Q: The target is an AP2/ERF domain-containing protein from Enterobacteriaceae, and the binder is a 63-residue minibinder.

Target: MMPWHSPETDAILESMPRKQKRQKLIYNIAENDAEFCIGCIMDGKIIRHGAYAAWINMLQRCYGESYRSARKQYLQVSLDPTWHKFSAFYAWWKPRYRTGWHLDKDLLIPGNQVYGPSTCVYIPKELNNFTVGRDCKRGDLPIGVSWDKQHGKYMSRANDSKGKYLFLGLYDDPMEAHEAWFFKKLEIALEYKGLCDSIHPDLYRGVQRKLLFIHREQLAA

Starting binder: DDDDDEELFAIFLAGAQRYLENGDDDRLKRVIILVFQLFPDADYQKEFLSDFDADQIESLLKQ

A model of the two together, with the target as the first chain:
Amino acid sequence: MMPWHSPETDAILESMPRKQKRQKLIYNIAENDAEFCIGCIMDGKIIRHGAYAAWINMLQRCYGESYRSARKQYLQVSLDPTWHKFSAFYAWWKPRYRTGWHLDKDLLIPGNQVYGPSTCVYIPKELNNFTVGRDCKRGDLPIGVSWDKQHGKYMSRANDSKGKYLFLGLYDDPMEAHEAWFFKKLEIALEYKGLCDSIHPDLYRGVQRKLLFIHREQLAA
Amino acid sequence: DDDDDEELFAIFLAGAQRYLENGDDDRLKRVIILVFQLFPDADYQKEFLSDFDADQIESLLKQ
């Protein structure tokens, strides 16, 4: 039942004038003012324009009471009023979206809770995975750190840009193991500088700040 | 921005001091190289190295 989208089906939908332009406001606040069809059924599949799918997901995070009550991370999230109109979001989305890229609100401005044209960026999957992904905290140990029973020491590992874990050594102190992770993540982030600069002038610095934020959290625990 | 750089500088300096004290020349070298890449300003680099023996660091970086 999940709607499907692709650059090809987006282009088809964009060529189809929308027949019915008056609609009830979504969440009593957002207007779908699209000039083209935002979805259809094609070959038995539900097709939804990629910009509309992203916009609806964002509205759900900002205004969906049932969705937000189940997901504490979205209780403080809001939407820039310019994106209450689909056409404004689409105009921002069109030059920035690439197939497989992820909408991110967290990298450009530290601690940001607002989806908006000045706070969001589309980033490729590997950068998204690098900044969010597989270095999740494991139990009480700091991020990047696990217990190596064989040697009776703390192991440090960092996820690289391609999903590979790099072994960084064994340590008596789990915070020194975490520090090795932090230094290595900053080193790997340099490999992303060119890509980040090509997307947005503040993106590389945002990646550094996110890593620093993660490090601060480990020190406070 | 400048507060974040000061914090990063302090974190790297503390880590480098620990590697020096532990005799971990490989990790010390890697941290210094990383600091130079992250902070390309020569005055910043000079300030970072000010607490280290210059001959010792020069020898280390030649390896």

How does this design sit?

A: All structures and binding changes here come from computer predictions rather than lab measurements. The binder lays its first two helices against a mostly helical site. Its L8, I11, F12, Y19, V31, L34 and L38 cover a hydrophobic patch formed by the target's F182, F183, L186, L190 and L212. Its acidic N-terminal end faces the target's R205, R209 and R216, while its R18 and R27 reach the target's E179 and Y171, respectively.

Q: Take D4L, in the binder's first helix. The aspartate forms salt bridges with the target's R209 and R216 and touches L212. What happens?

A: Computed binding goes up, and this mutant becomes the template. L4 lies against the target's R205, Q208 and R209. Their long side chains have hydrocarbon stems, and covering those is probably worth more than exposed salt bridges that compete with water.

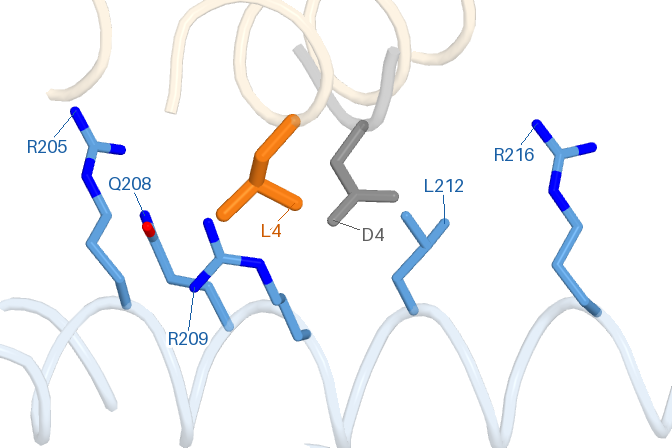
D4L beside the target's R205, Q208, R209, L212 and R216, with the old side chain gray, the new one orange and target residues blue. Throughout, dashed lines are the polar contacts of just the one model drawn; the discussion ignores those that don't recur across predictions.

Q: What about I33V, in the second helix, where the isoleucine has no lasting contact with the target?

A: Predicted binding is about the same, so the template stays. Valine makes no steady contact either, and losing a methyl group away from the interface seems to matter little.

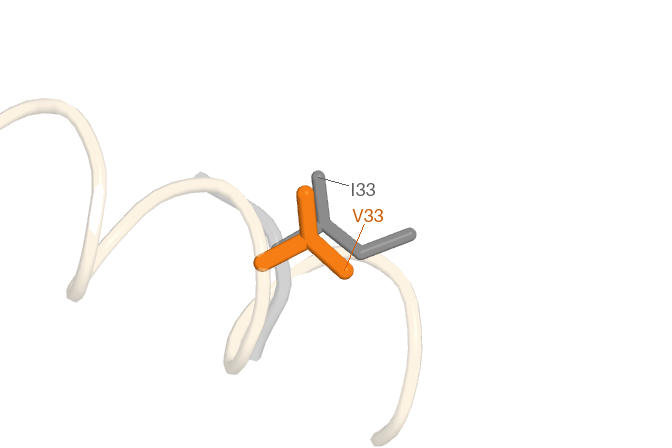
I33V, with no target residue near enough to draw.

Q: F36, in the same helix, is also clear of the target. How does F36R do?

A: Computed binding holds level, and the mutation is not kept. Trading an aromatic ring for a charge is chemically drastic, but the arginine finds no steady partner on the target.

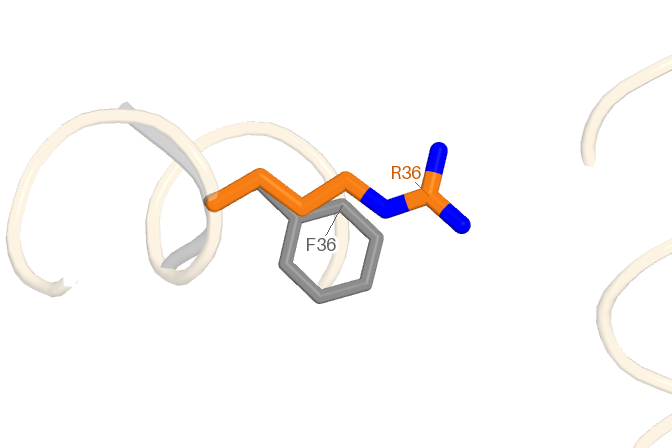
F36R, with no target residue within drawing range.

Q: Consider D5Q+L8R+F12Q+V31G. D5 pairs with the target's R205, L8 touches F182, Q208 and L212, F12 meets F183 and L186, and V31 rests on F183.

A: This mutant is predicted to bind far worse, and it cannot be placed reliably on the target. It removes three hydrophobic side chains and a salt bridge, and glycine may weaken the second helix. Any of these could contribute.

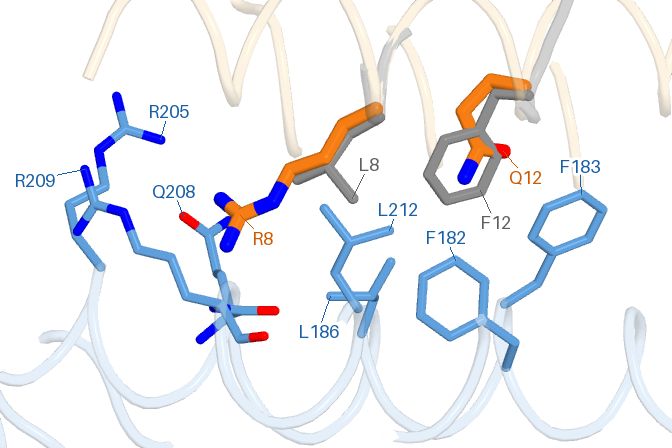
L8R and F12Q laid onto the template's pose, near the target's F182, F183, L186 and L212.

Q: And I11V? This first-helix isoleucine sits against the target's F182 and F183.

A: It is predicted to diminish binding, so I11 stays. Valine still reaches both rings and also touches the target's H215, so no partner is lost. The smaller side chain may simply fill the space less snugly.

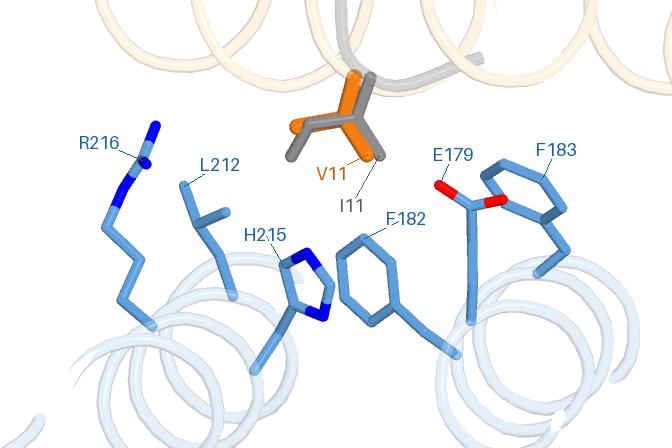
I11V among the target's F182, F183, L212 and H215.

Q: What does L8H do on its own, replacing the leucine that touches the target's F182, Q208 and L212?

A: Computed binding goes down sharply, leaving no trustworthy bound arrangement. This single mutation shows that position 8 is sensitive. Histidine's flat, polar ring probably suits the greasy space by F182 and L212 poorly.

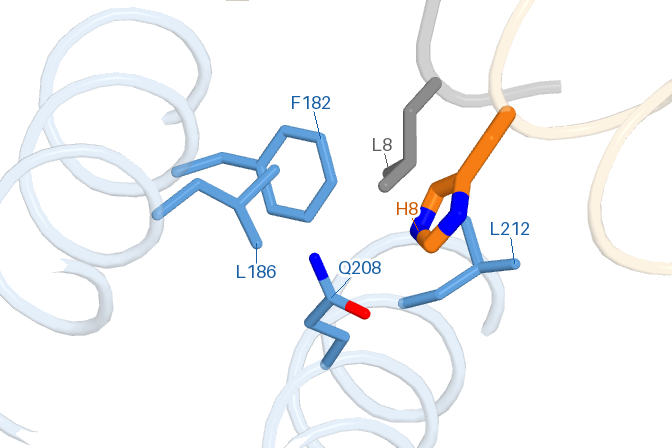
L8H with the target's F182, L186, Q208 and L212.

Q: How about L4D+L8E+I11F+Y19L? L4 covers the target's R205, Q208 and R209, L8 and I11 share F182, and Y19 only grazes Y171 and F183.

A: Together they are predicted to diminish binding greatly, and the binder's position becomes uncertain. Undoing D4L and putting a charge at position 8 are both plausible causes, though neither can be separated from the other mutations here.

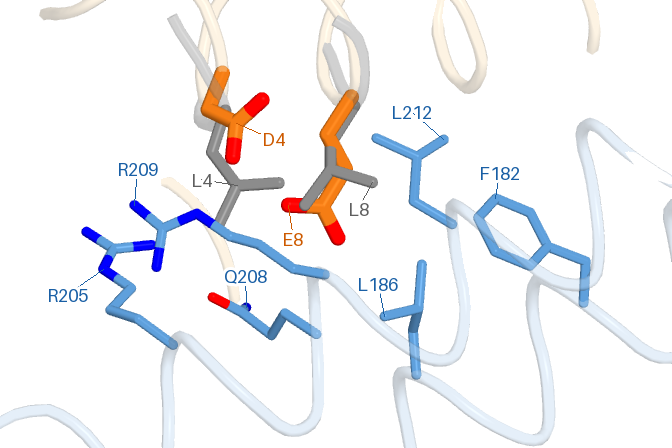
L4D and L8E overlaid on the template's pose, by the target's F182, R205, Q208, R209 and L212.

Q: D1, in the N-terminal loop, touches the target's R205 and forms salt bridges with it and R209. What comes of D1Y?

A: Predicted binding hardly moves, and the template is unchanged. Tyrosine makes no steady contact, and the binder's L8 slips off the target's L212. Salt bridges from a presumably mobile chain end appear to add little.

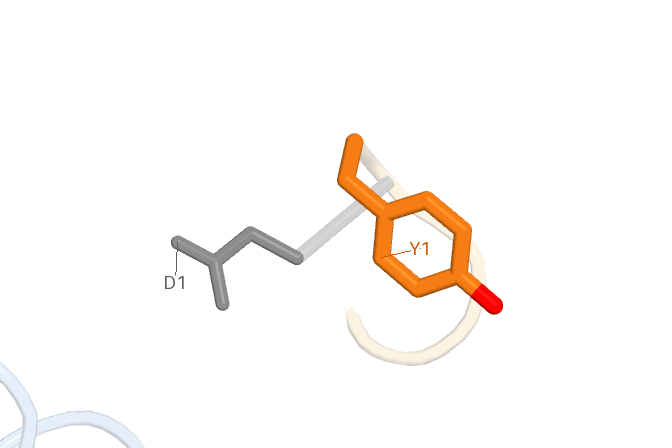
D1Y, with the old binder laid onto the new pose and no target residue close enough to show.

Q: What about L4H, at the leucine lying along the target's R205, Q208 and R209?

A: The mutant is predicted to bind worse, so leucine stays. Histidine keeps all three neighbors and even adds a hydrogen bond to Q208. Since leucine outdoes both aspartate and histidine, nonpolar cover seems to count for more here than polar bonding.

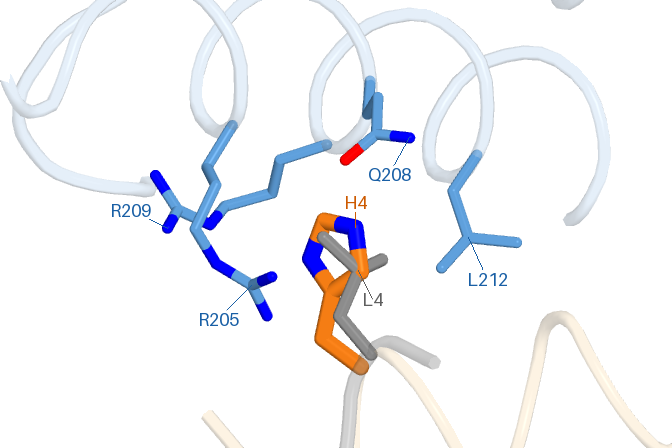
L4H against the target's R205, Q208, R209 and L212.

Q: Take D1E+L8N+F12Y+R18W. D1 pairs with the target's R205 and R209, L8 and F12 sit on the hydrophobic patch, and R18 forms a salt bridge with E179.

A: Computed binding goes down steeply, with no dependable placement of the binder. Asparagine and tyrosine bring polar groups to the patch, and tryptophan cannot form the salt bridge. L8N is a suspect, given L8H, but it is not isolated.

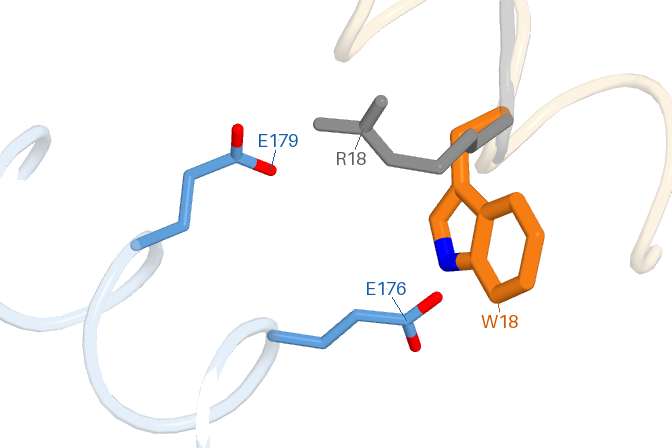
R18W superimposed on the template's pose, near the target's E176 and E179.

Q: And N22Q+Q37R+L38I+I57V? N22 in the first helix and I57 in the fourth have no steady target contact. In the second helix, Q37 brushes the target's L190 and L38 rests on it.

A: This set is predicted to boost binding, and all four mutations enter the template. Q22 hydrogen-bonds to the target's E176, which the binder's R18 now also lies against. R37 and I38 both contact L190, while V57 stays clear. The binder's D1 loses its salt bridge to R205, and L8 loses L212. Glutamine's longer reach and arginine's long stem may improve the two edges of the site, but no single mutation can be credited.

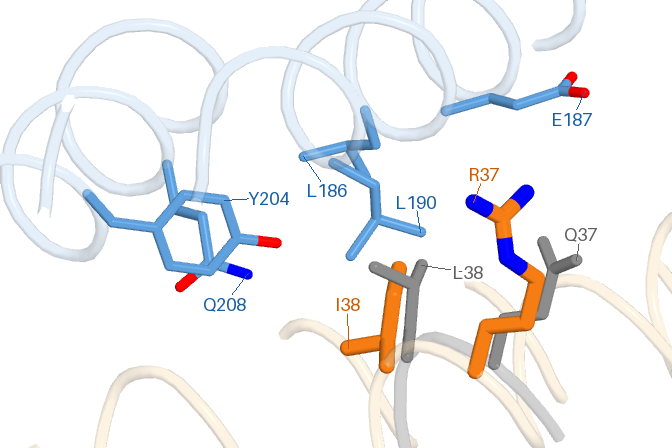
L38I and Q37R near the target's L186, E187 and L190.

Q: On that template, what does L8N+R18F+R27A+L34N do? L8 touches the target's F182, R18 pairs with E176 and E179, R27 stacks on and hydrogen-bonds to Y171, and L34 meets F183 and E187.

A: It is predicted to bind much worse, and in a different pose. N8, A27 and N34 have no steady contacts, while F18 lands on the target's I12, M16 and M42. Removing so many contacts at once probably leaves too little to hold the original site.

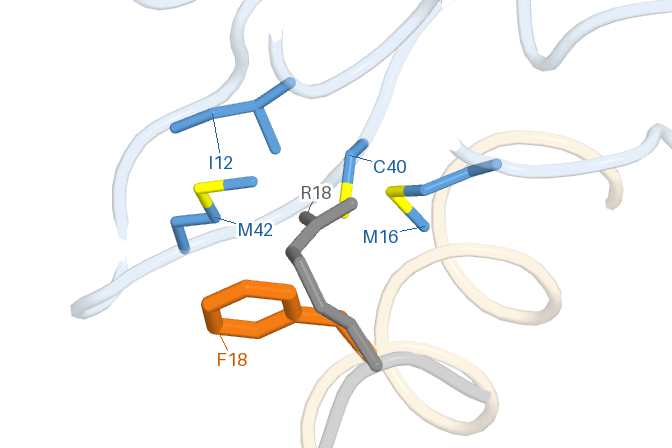
R18F by the target's I12, M16, C40 and M42, with the old binder laid onto the new pose.

Q: Consider E7D+L8F+G15K+R37F. E7 touches the target's L212 and pairs with R216, L8 meets F182, G15 skims E179 and F183, and R37 lies on L190.

A: Computed binding goes down a long way, despite several new contacts. D7 keeps the R216 salt bridge, K15 forms one with E179, F8 reaches L186, Q208 and L212, and F37 covers E187 and L190. However, the binder's I11 leaves both F182 and F183 for L212. The added bulk may lever the first helix off those rings, though which mutation does so is unclear.

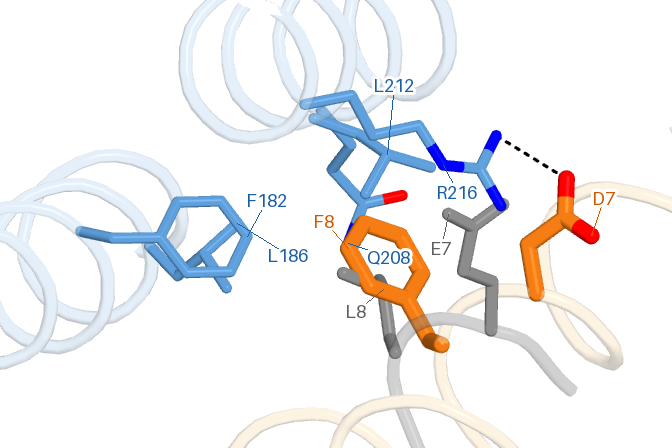
L8F and E7D with the target's F182, L186, Q208, L212 and R216.

Q: What about Y44T, in the third helix, where the tyrosine makes no regular contact with the target?

A: Predicted binding is essentially unchanged, and Y44 stays. Threonine does not engage the target either, as fits a position outside the binding face.

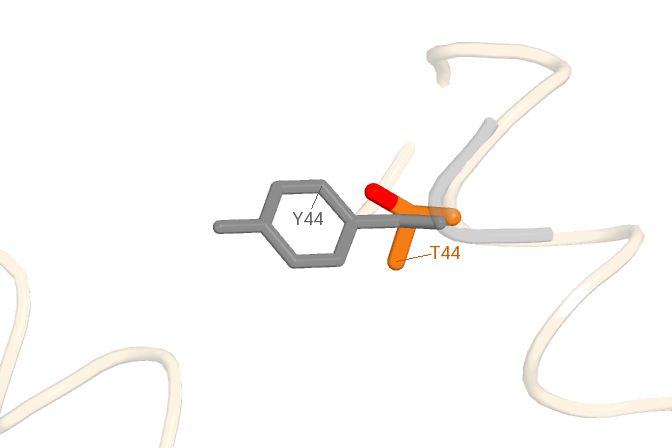
Y44T, with no target residue close enough to appear.

Q: And Y19A, where the first-helix tyrosine lightly touches the target's Y171 and F183?

A: The mutant is predicted to bind about as well, and is not adopted. Alanine makes no steady contact, and the binder's R27 leaves Y171 for a salt bridge with the target's E176. Either the lost contacts are minor or the new pairing offsets them.

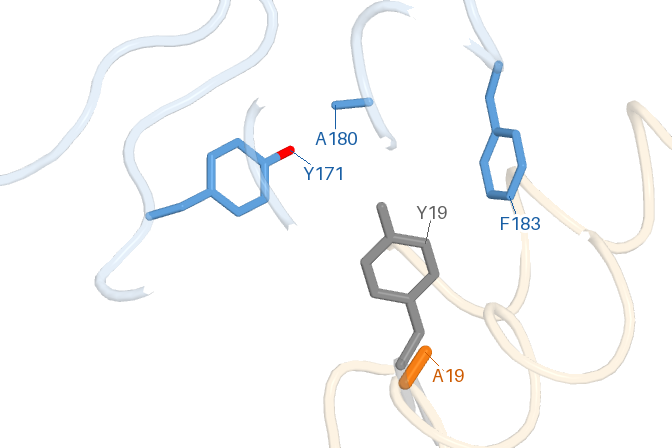
Y19A near the target's Y171, A180 and F183.

Q: How does L8V fare, given that the leucine rests on the target's F182?

A: Computed binding stays about level, and the template keeps leucine. Valine only brushes the target's L186 and L212. Set beside L8H, this suggests that position 8 depends more on compact, nonpolar character than on the F182 contact itself.

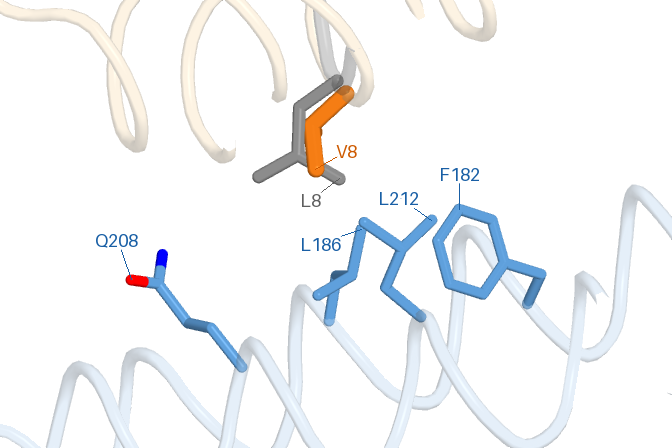
L8V amid the target's F182, L186, Q208 and L212.

Q: What about L8V+F12L+G15M+I38Y? L8 touches the target's F182, F12 spans F183 and L186, G15 lies just by E179 and F183, and I38 sits on L190.

A: The combination is predicted to diminish binding severely and is dropped. V8 touches L212, L12 keeps only F183, and M15 presses on E179 and F183. Y38 contacts L186 and L190 and hydrogen-bonds to the L186 backbone, while the binder's I11 loses F183. As L8V alone is tolerated, the cause likely involves the other three, perhaps a smaller residue at 12 together with crowding at 15 and 38.

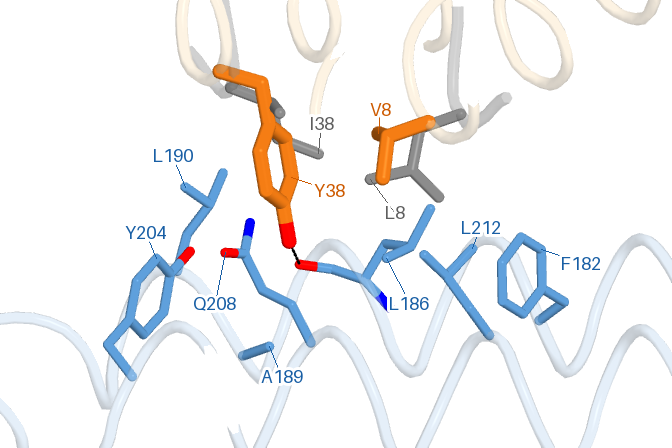
I38Y and L8V with the target's F182, L186, L190 and L212.

Q: Which design comes out best overall?

A: The template carrying D4L+N22Q+Q37R+L38I+I57V. It is predicted to bind better than the start, with a confidently modelled interface.

Final binder: DDDLDEELFAIFLAGAQRYLEQGDDDRLKRVIILVFRIFPDADYQKEFLSDFDADQVESLLKQ

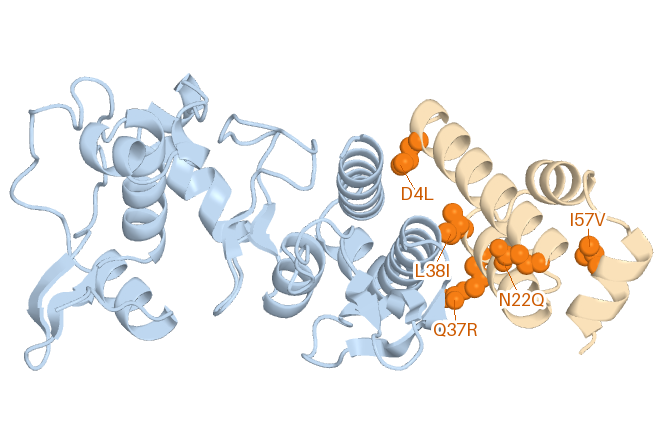
The whole final complex, with the target pale blue, the binder pale orange and side chains that differ from the start as orange spheres.

Q: So what does this target want from a binder?

A: The predictions favor a close-fitting hydrophobic face over the target's F182, F183, L186 and L190. Single mutations give the clearest guidance: leucine at binder position 4 along the stems of the target's R205, Q208 and R209, leucine or valine at 8, and isoleucine over valine at 11. The binder's F12, V31, L34 and I38 complete that face, though none is tested alone.

At the rim, the best design pairs its D5 and E7 with the target's R205 and R216, sets R18 and Q22 by the acidic patch around E176, and lays R37 on L190. Positions 1, 19, 33, 36 and 44 tolerate the replacements tried.

The predictions argue against polar side chains at 4 and 8, and against stripping several hydrophobic contacts together. Bulk at 15 is also suspect: both mutants that add it, among other mutations, pull the binder's I11 off the target's F183 and are predicted to bind far worse despite their new contacts.